Client: How does a small protein grip a surface made mostly of oily side chains while also accommodating the serine, arginine and glutamate among them? That is the problem posed by this site on a ribbon-helix-helix domain-containing protein from Alphaproteobacteria.

The target is: MTSIYHPPVKRSIEIAGHKTSISLEPLFWDLLRQCALRENVPINALVARIDAERLEADTPPGLASAIRVWLVAALP

The starting minibinder is: MSEEEIERAYEEEIERFLKGGGGWAFLFVLILRYAPRSPKVRADLIEIVREHPEKGELDRFEIEAVIAVLRR

Consultant: It has to bury nonpolar surface without stranding polar groups. Binder helix 2 covers target residues including Ile4, Tyr5, Phe28 and Leu75, while helix 4 lies along target Ser65, Arg68, Val69 and Val72. All structures and effects here come from computation, not experiment.

Client: What does Phe61→Asp in binder helix 4 do?

Consultant: Predicted affinity decreases sharply. The phenylalanine rests on target Pro61, Ser65 and Val69, and with aspartate no reliable complex emerges. A short, charged side chain probably cannot cover that largely nonpolar patch. The start remains our reference, the best design so far.

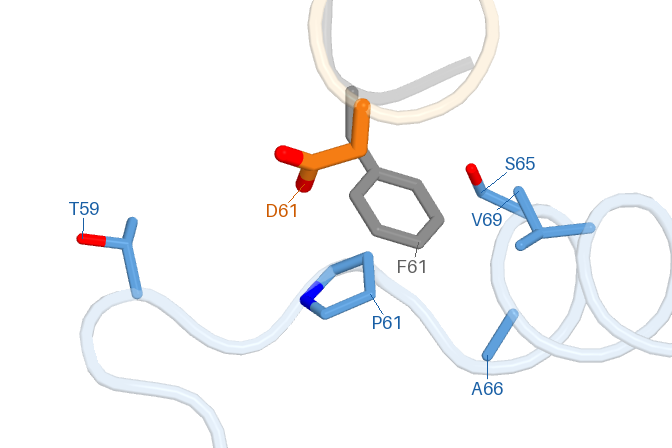
Phe61→Asp near target Pro61, Ser65 and Val69, with the old side chain gray, the new one orange and target residues blue. Only one of the repeated predictions is pictured each time, with dashes for its possible hydrogen bonds; some don't hold up in repeat predictions, and the text doesn't count them.

Client: And Ala25→Ser/Phe26→Glu, in helix 2?

Consultant: The pair is predicted to be very damaging. Binder Ala25 normally sits against target Ile4, Glu25 and Leu27, and Phe26 against target Ile4 and Tyr5. The variant cannot be placed with confidence. Burying polar groups here is probably costly, though either replacement could be responsible.

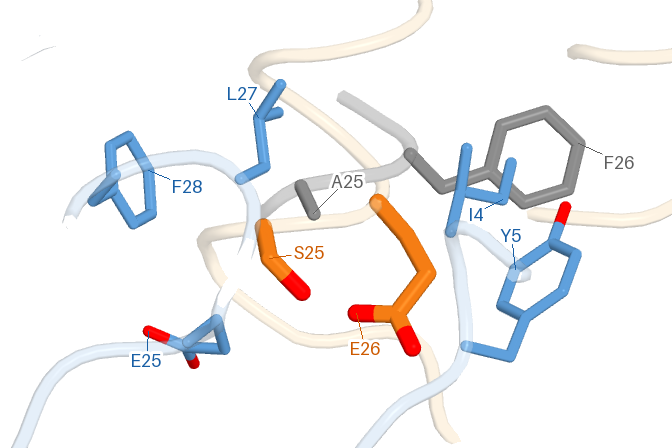
Ala25→Ser/Phe26→Glu with target Ile4, Tyr5, Glu25 and Leu27.

Client: What about Gly21→Pro, in the loop before helix 2?

Consultant: The modelled interaction gets much stronger. Glycine has no lasting partner, whereas the proline ring lies against target Tyr5, and binder Val29 now reaches target Ile4. Proline may both supply nonpolar surface and stiffen the loop. This becomes the reference.

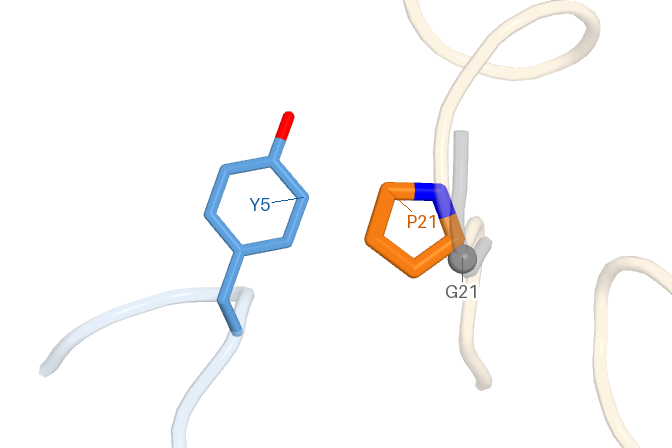
Gly21→Pro beside target Tyr5.

Client: How does Phe26→Glu/Phe61→Trp compare with that?

Consultant: It underperforms badly in silico. Glu26 only grazes target Ile4 and Tyr5, and Trp61 keeps target Pro61 but loses Ser65 and Val69. Binder Ala25 also leaves target Ile4, and Trp24 takes over from binder Ile31 at target Val72. Losing the ring at 26 is a plausible cause, but this step does not isolate it.

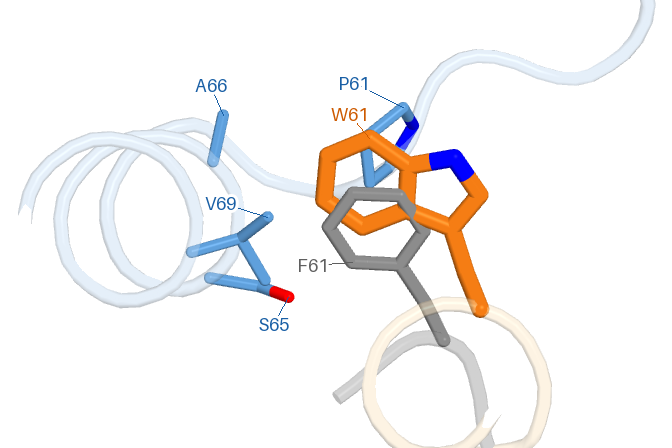
Phe61→Trp with target Pro61, Ser65, Ala66 and Val69.

Client: What happens with Gly22→Glu, in the loop?

Consultant: It is expected to hurt considerably. Glycine only brushes target Ile4 and Tyr5. Glutamate settles against that tyrosine, but binder Pro21 loses it, and binder Ala25 and Ile31 lose target Ile4 and Val72 respectively. The new side chain seems to displace more useful packing.

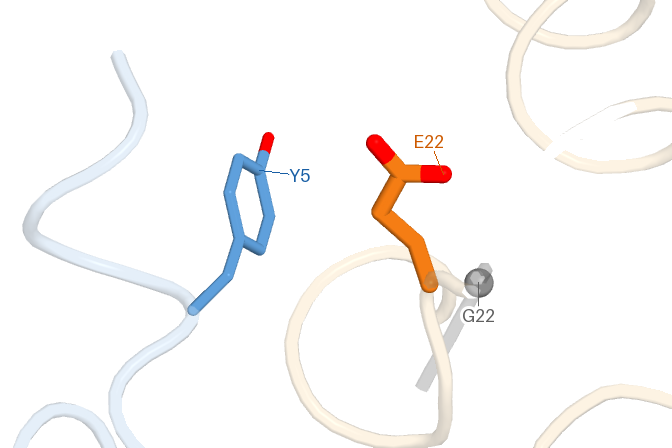
Gly22→Glu next to target Tyr5.

Client: And Pro36→Phe/Val69→Ile, in the loop after helix 2 and in helix 4?

Consultant: Predicted affinity increases. Phe36 reaches target Leu75, where proline makes no stable contact, and Ile69 keeps valine's hold on target Val72 and Ala73. Binder Trp24 also gains target Val72. Broader nonpolar coverage probably explains the gain, though the credit cannot be divided. Both replacements enter the reference.

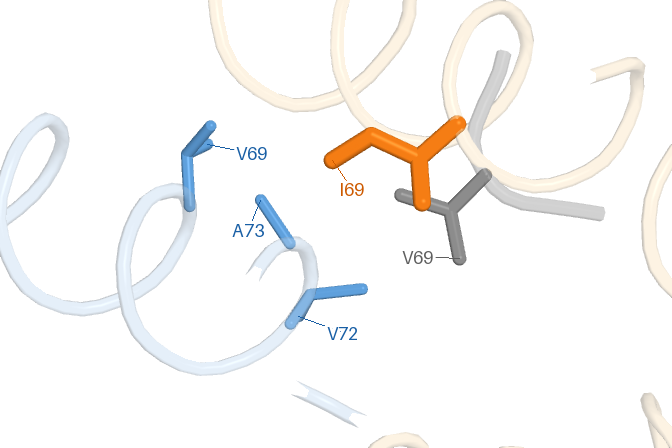
Binder Val69→Ile facing target Val69, Val72 and Ala73.

Client: What does Gly22→Glu do on this new background?

Consultant: The modelled interaction again gets far weaker. Glycine merely skims target Tyr5, yet the variant has no dependable bound arrangement. This suggests that the loop needs glycine's small size or backbone freedom.

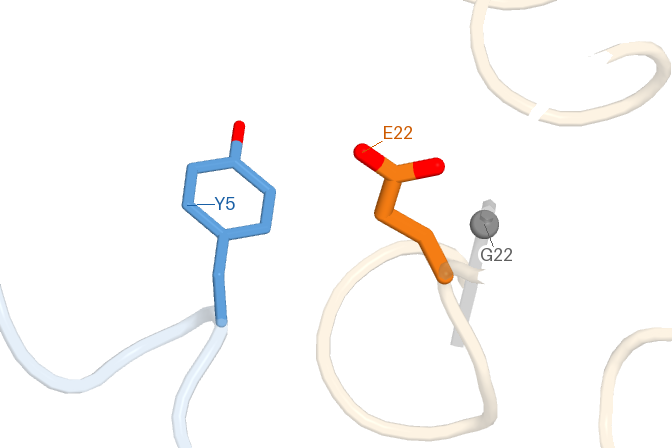
Gly22→Glu and target Tyr5.

Client: How about Glu11→Lys/Gly23→Leu, in helix 1 and the following loop?

Consultant: Together they are predicted to be highly damaging. Position 11 has no regular target partner before or after, while Leu23 adds a contact with target Tyr5. The contacts do not explain the loss; altered loop geometry or the charge reversal might.

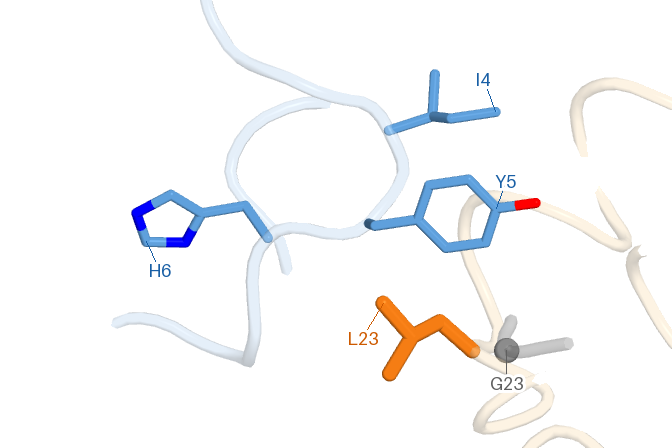
Gly23→Leu near target Ile4, Tyr5 and His6.

Client: And Lys19→Arg/Phe61→Trp, in helices 1 and 4?

Consultant: This step is predicted to be tolerated, with essentially no change, so the reference stays. Neither residue at 19 engages the target. Trp61 covers target Pro61, Ser65 and Val69 as phenylalanine does, and adds Ala66. The patch apparently accepts a larger ring without rewarding it.

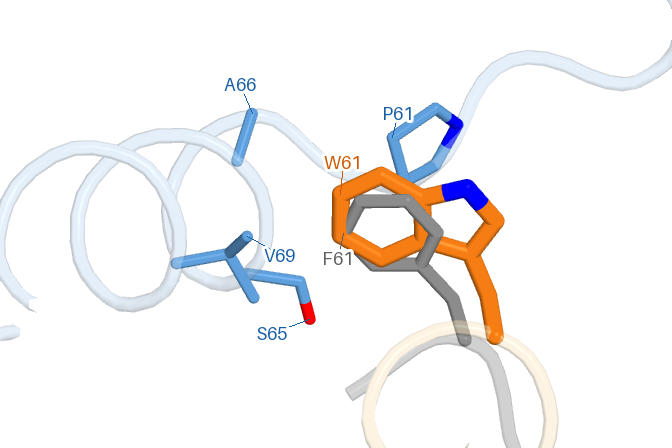
Phe61→Trp alongside target Pro61, Ser65, Ala66 and Val69.

Client: What of Gly23→Leu/Val66→Phe, in the loop and helix 4?

Consultant: Predicted affinity decreases steeply. Neither original residue consistently touches the target, yet the variant has no convincing placement. Extra bulk may disturb the binder's own shape, but the contacts cannot settle that.

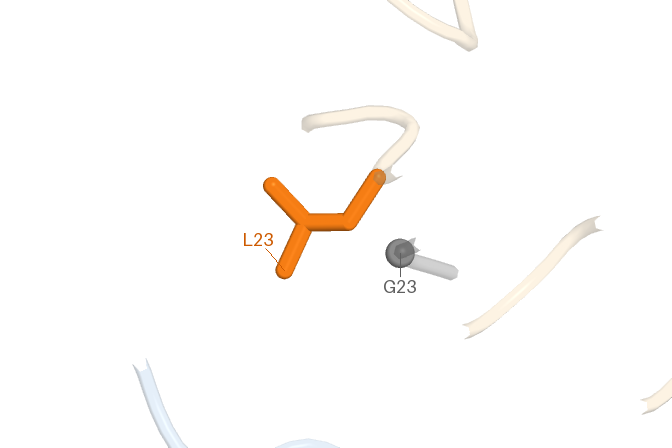
Gly23→Leu, with no target residue close enough to draw.

Client: What comes of combining Gly22→Glu/Phe61→Trp?

Consultant: The combination is expected to hurt greatly. The bound arrangement becomes uncertain, so the old contacts around target Tyr5 and Pro61 cannot be followed. Glu22 is the likelier culprit, since it does comparable harm alone.

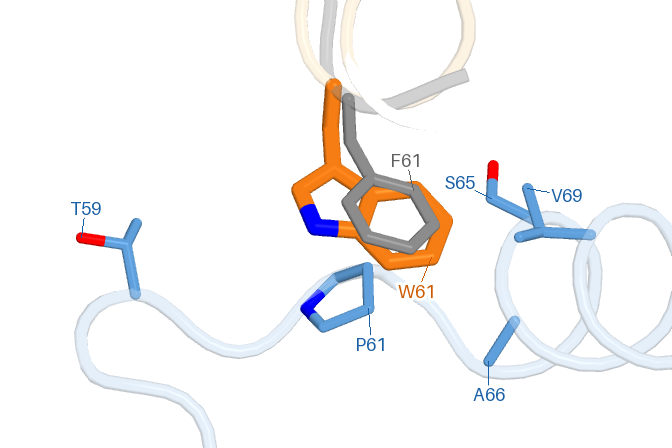
Phe61→Trp among target Thr59, Pro61, Ser65, Ala66 and Val69.

Client: And Val66→Phe by itself?

Consultant: It underperforms severely in silico. Valine has no persistent target contact, and phenylalanine leaves no trustworthy complex, perhaps because it crowds the packing of helix 4. This replacement could therefore account for the earlier loss alongside Gly23→Leu.

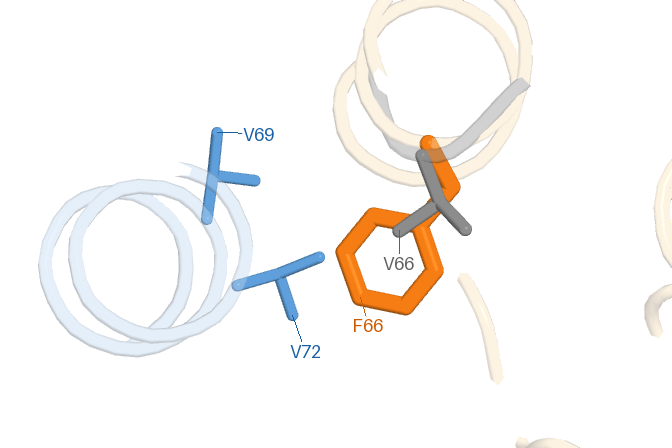
Val66→Phe near target Val69 and Val72.

Client: What does Glu62→Trp do in the same helix?

Consultant: The modelled interaction gets much weaker. Glutamate hydrogen-bonds to target Ser65, forms a salt bridge with target Arg68 and leans on target Val69. With tryptophan, no credible docking remains. Its bulky, neutral ring probably cannot stand in for a carboxylate that serves these polar partners.

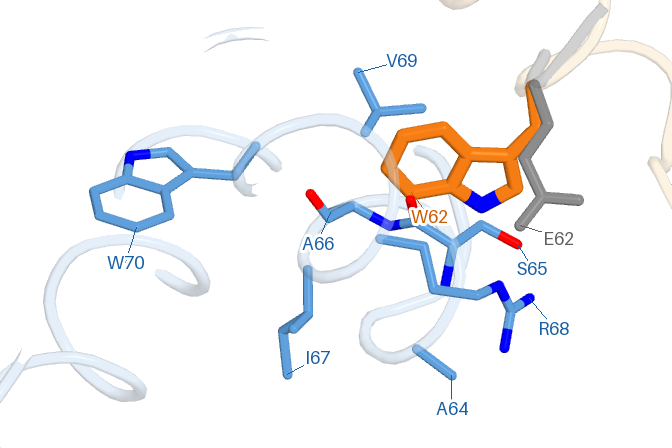
Glu62→Trp laid onto the earlier design's pose, with target Ser65, Arg68 and Val69.

Client: How does Trp24→Ile/Ala25→Phe fare, in helix 2?

Consultant: It is predicted to be severely damaging. Trp24 spans target Phe28, Arg68 and Val72, while Ala25 fits against target Ile4, Glu25 and Leu27. The variant's position is unresolved. Shrinking one side chain may leave a gap, and enlarging the other may cause a clash.

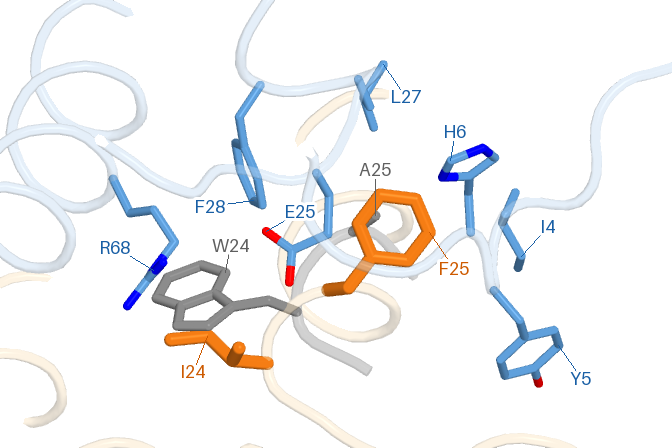
Trp24→Ile/Ala25→Phe with target Ile4, Glu25, Leu27, Phe28 and Arg68.

Client: And Leu32→Met/Arg60→Ala, in helices 2 and 4?

Consultant: This pair outperforms the reference in silico, and both replacements are carried forward. Methionine meets target Leu75 just as leucine does, and position 60 has no steady partner either way, so the contacts leave the gain unexplained. Flexible methionine might fit better, or alanine might stabilize its helix.

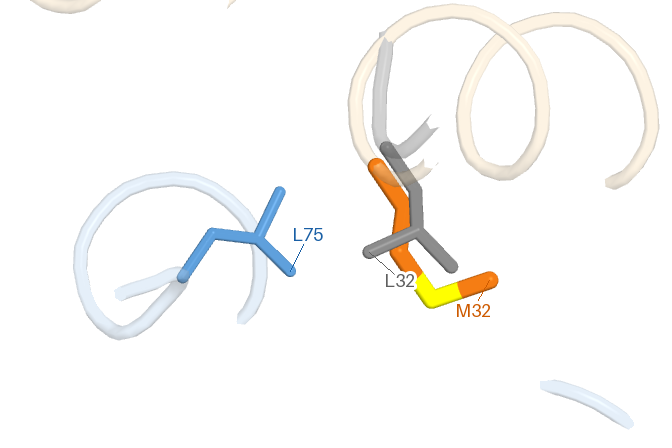
Leu32→Met beside target Leu75.

Client: What about Arg16→Ile/Arg72→Tyr, in helix 1 and at the binder's tail?

Consultant: Predicted affinity is about the same, and the reference stands. Both arginines hydrogen-bond to the target in the starting design, but by now they only brush target Tyr5 and Ala73 respectively. Ile16 stays equally marginal, Tyr72 finds no partner, and binder Phe36 gains target Pro76. Both replaced positions appear peripheral.

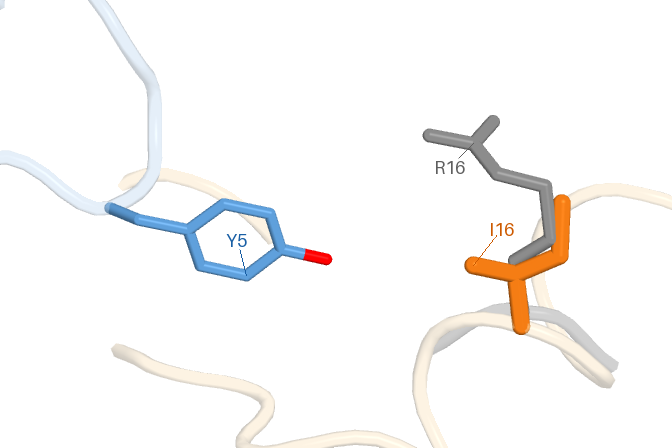
Arg16→Ile near target Tyr5.

Client: What follows from Phe28→Leu/Ala65→Leu, in helices 2 and 4?

Consultant: They are expected to hurt substantially. Binder Phe28 nestles among target Leu27, Phe28, Leu31, Leu71, Val72 and Leu75, and Ala65 abuts target Val69. No reliable complex survives. Leucine may underfill the hydrophobic pocket at 28, overfill the space at 65, or both.

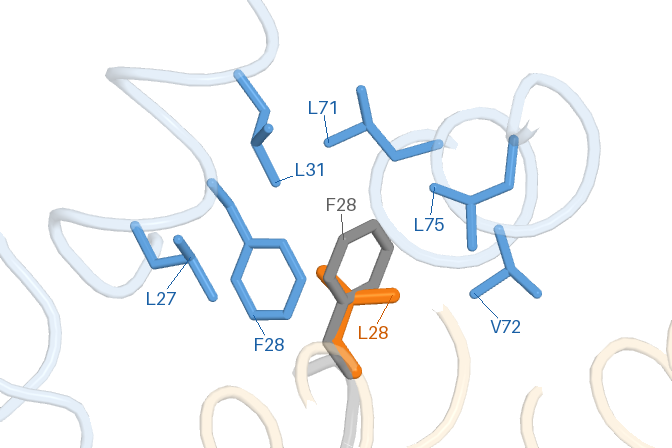
Binder Phe28→Leu laid onto the earlier design's pose, amid target Leu27, Phe28, Leu31, Leu71, Val72 and Leu75.

Client: And Phe26→Tyr/Arg72→Glu?

Consultant: The modelled interaction gets weaker. Tyr26 retains target Ile4 and Tyr5, while Glu72 gives up a faint touch on target Ala73. Binder Phe36 shifts from target Leu75 to Pro76, and Met32 gains target Val72 and Pro76. The hydroxyl, the reversed charge or that rearrangement could each be at fault.

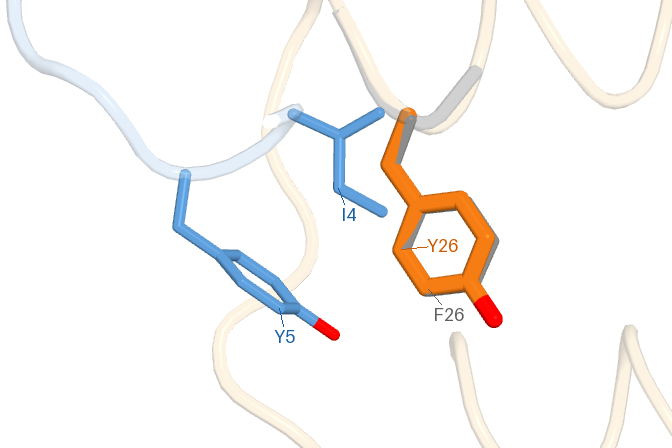
Phe26→Tyr with target Ile4 and Tyr5.

Client: What does Ala25→Ser/Met32→Ile do, within helix 2?

Consultant: Predicted affinity decreases greatly. Ser25 keeps target Ile4 and Leu27 but loses Glu25, and Ile32 still meets target Leu75. Such modest differences hardly explain the drop. A buried hydroxyl or a β-branched side chain in the helix may be costly.

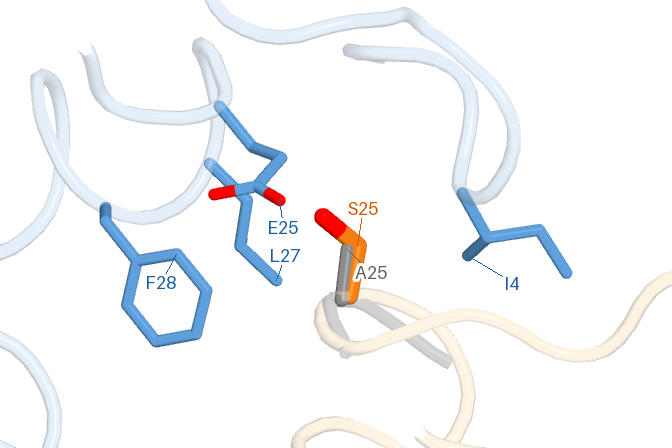
Ala25→Ser beside target Ile4, Glu25, Leu27 and Phe28.

Client: Which design comes out best overall?

Consultant: The one carrying Gly21→Pro/Leu32→Met/Pro36→Phe/Arg60→Ala/Val69→Ile. It far outperforms the start in silico, and its interface is predicted with confidence.

Its sequence is: MSEEEIERAYEEEIERFLKGPGGWAFLFVLIMRYAFRSPKVRADLIEIVREHPEKGELDAFEIEAVIAILRR

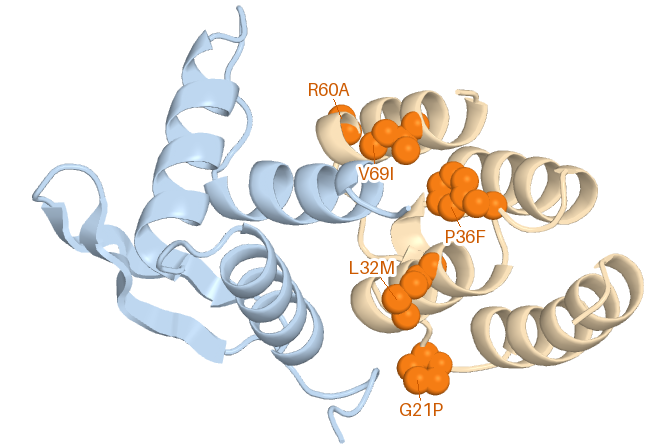
The whole final complex, with the target pale blue, the binder pale orange and side chains that differ from the start as orange spheres.

Client: So what does this target want from a binder?

Consultant: The predictions favor broad nonpolar coverage with a well-placed acidic patch. Binder Trp24 and Phe28 cover the center around target Phe28 and Val72, while binder Pro21 and Phe26 meet target Tyr5. An aromatic ring at binder position 61 covers target Pro61 and Val69. Binder Met32, Phe36 and Ile69 extend the hydrophobic surface over target Val72, Ala73 and Leu75, though each arrives as part of a pair. For the polar groups, binder Glu62 pairs with target Arg68 and joins binder Asp59 in hydrogen-bonding to target Ser65.

The predictions argue against aspartate at binder position 61, glutamate at 22, tryptophan at 62 and phenylalanine at 66. Less certainly, because the evidence comes from paired replacements, they favor keeping binder Gly23, small alanines at 25 and 65, and the existing rings at 24, 26 and 28. An added contact is not enough if it comes at the expense of packing already in place.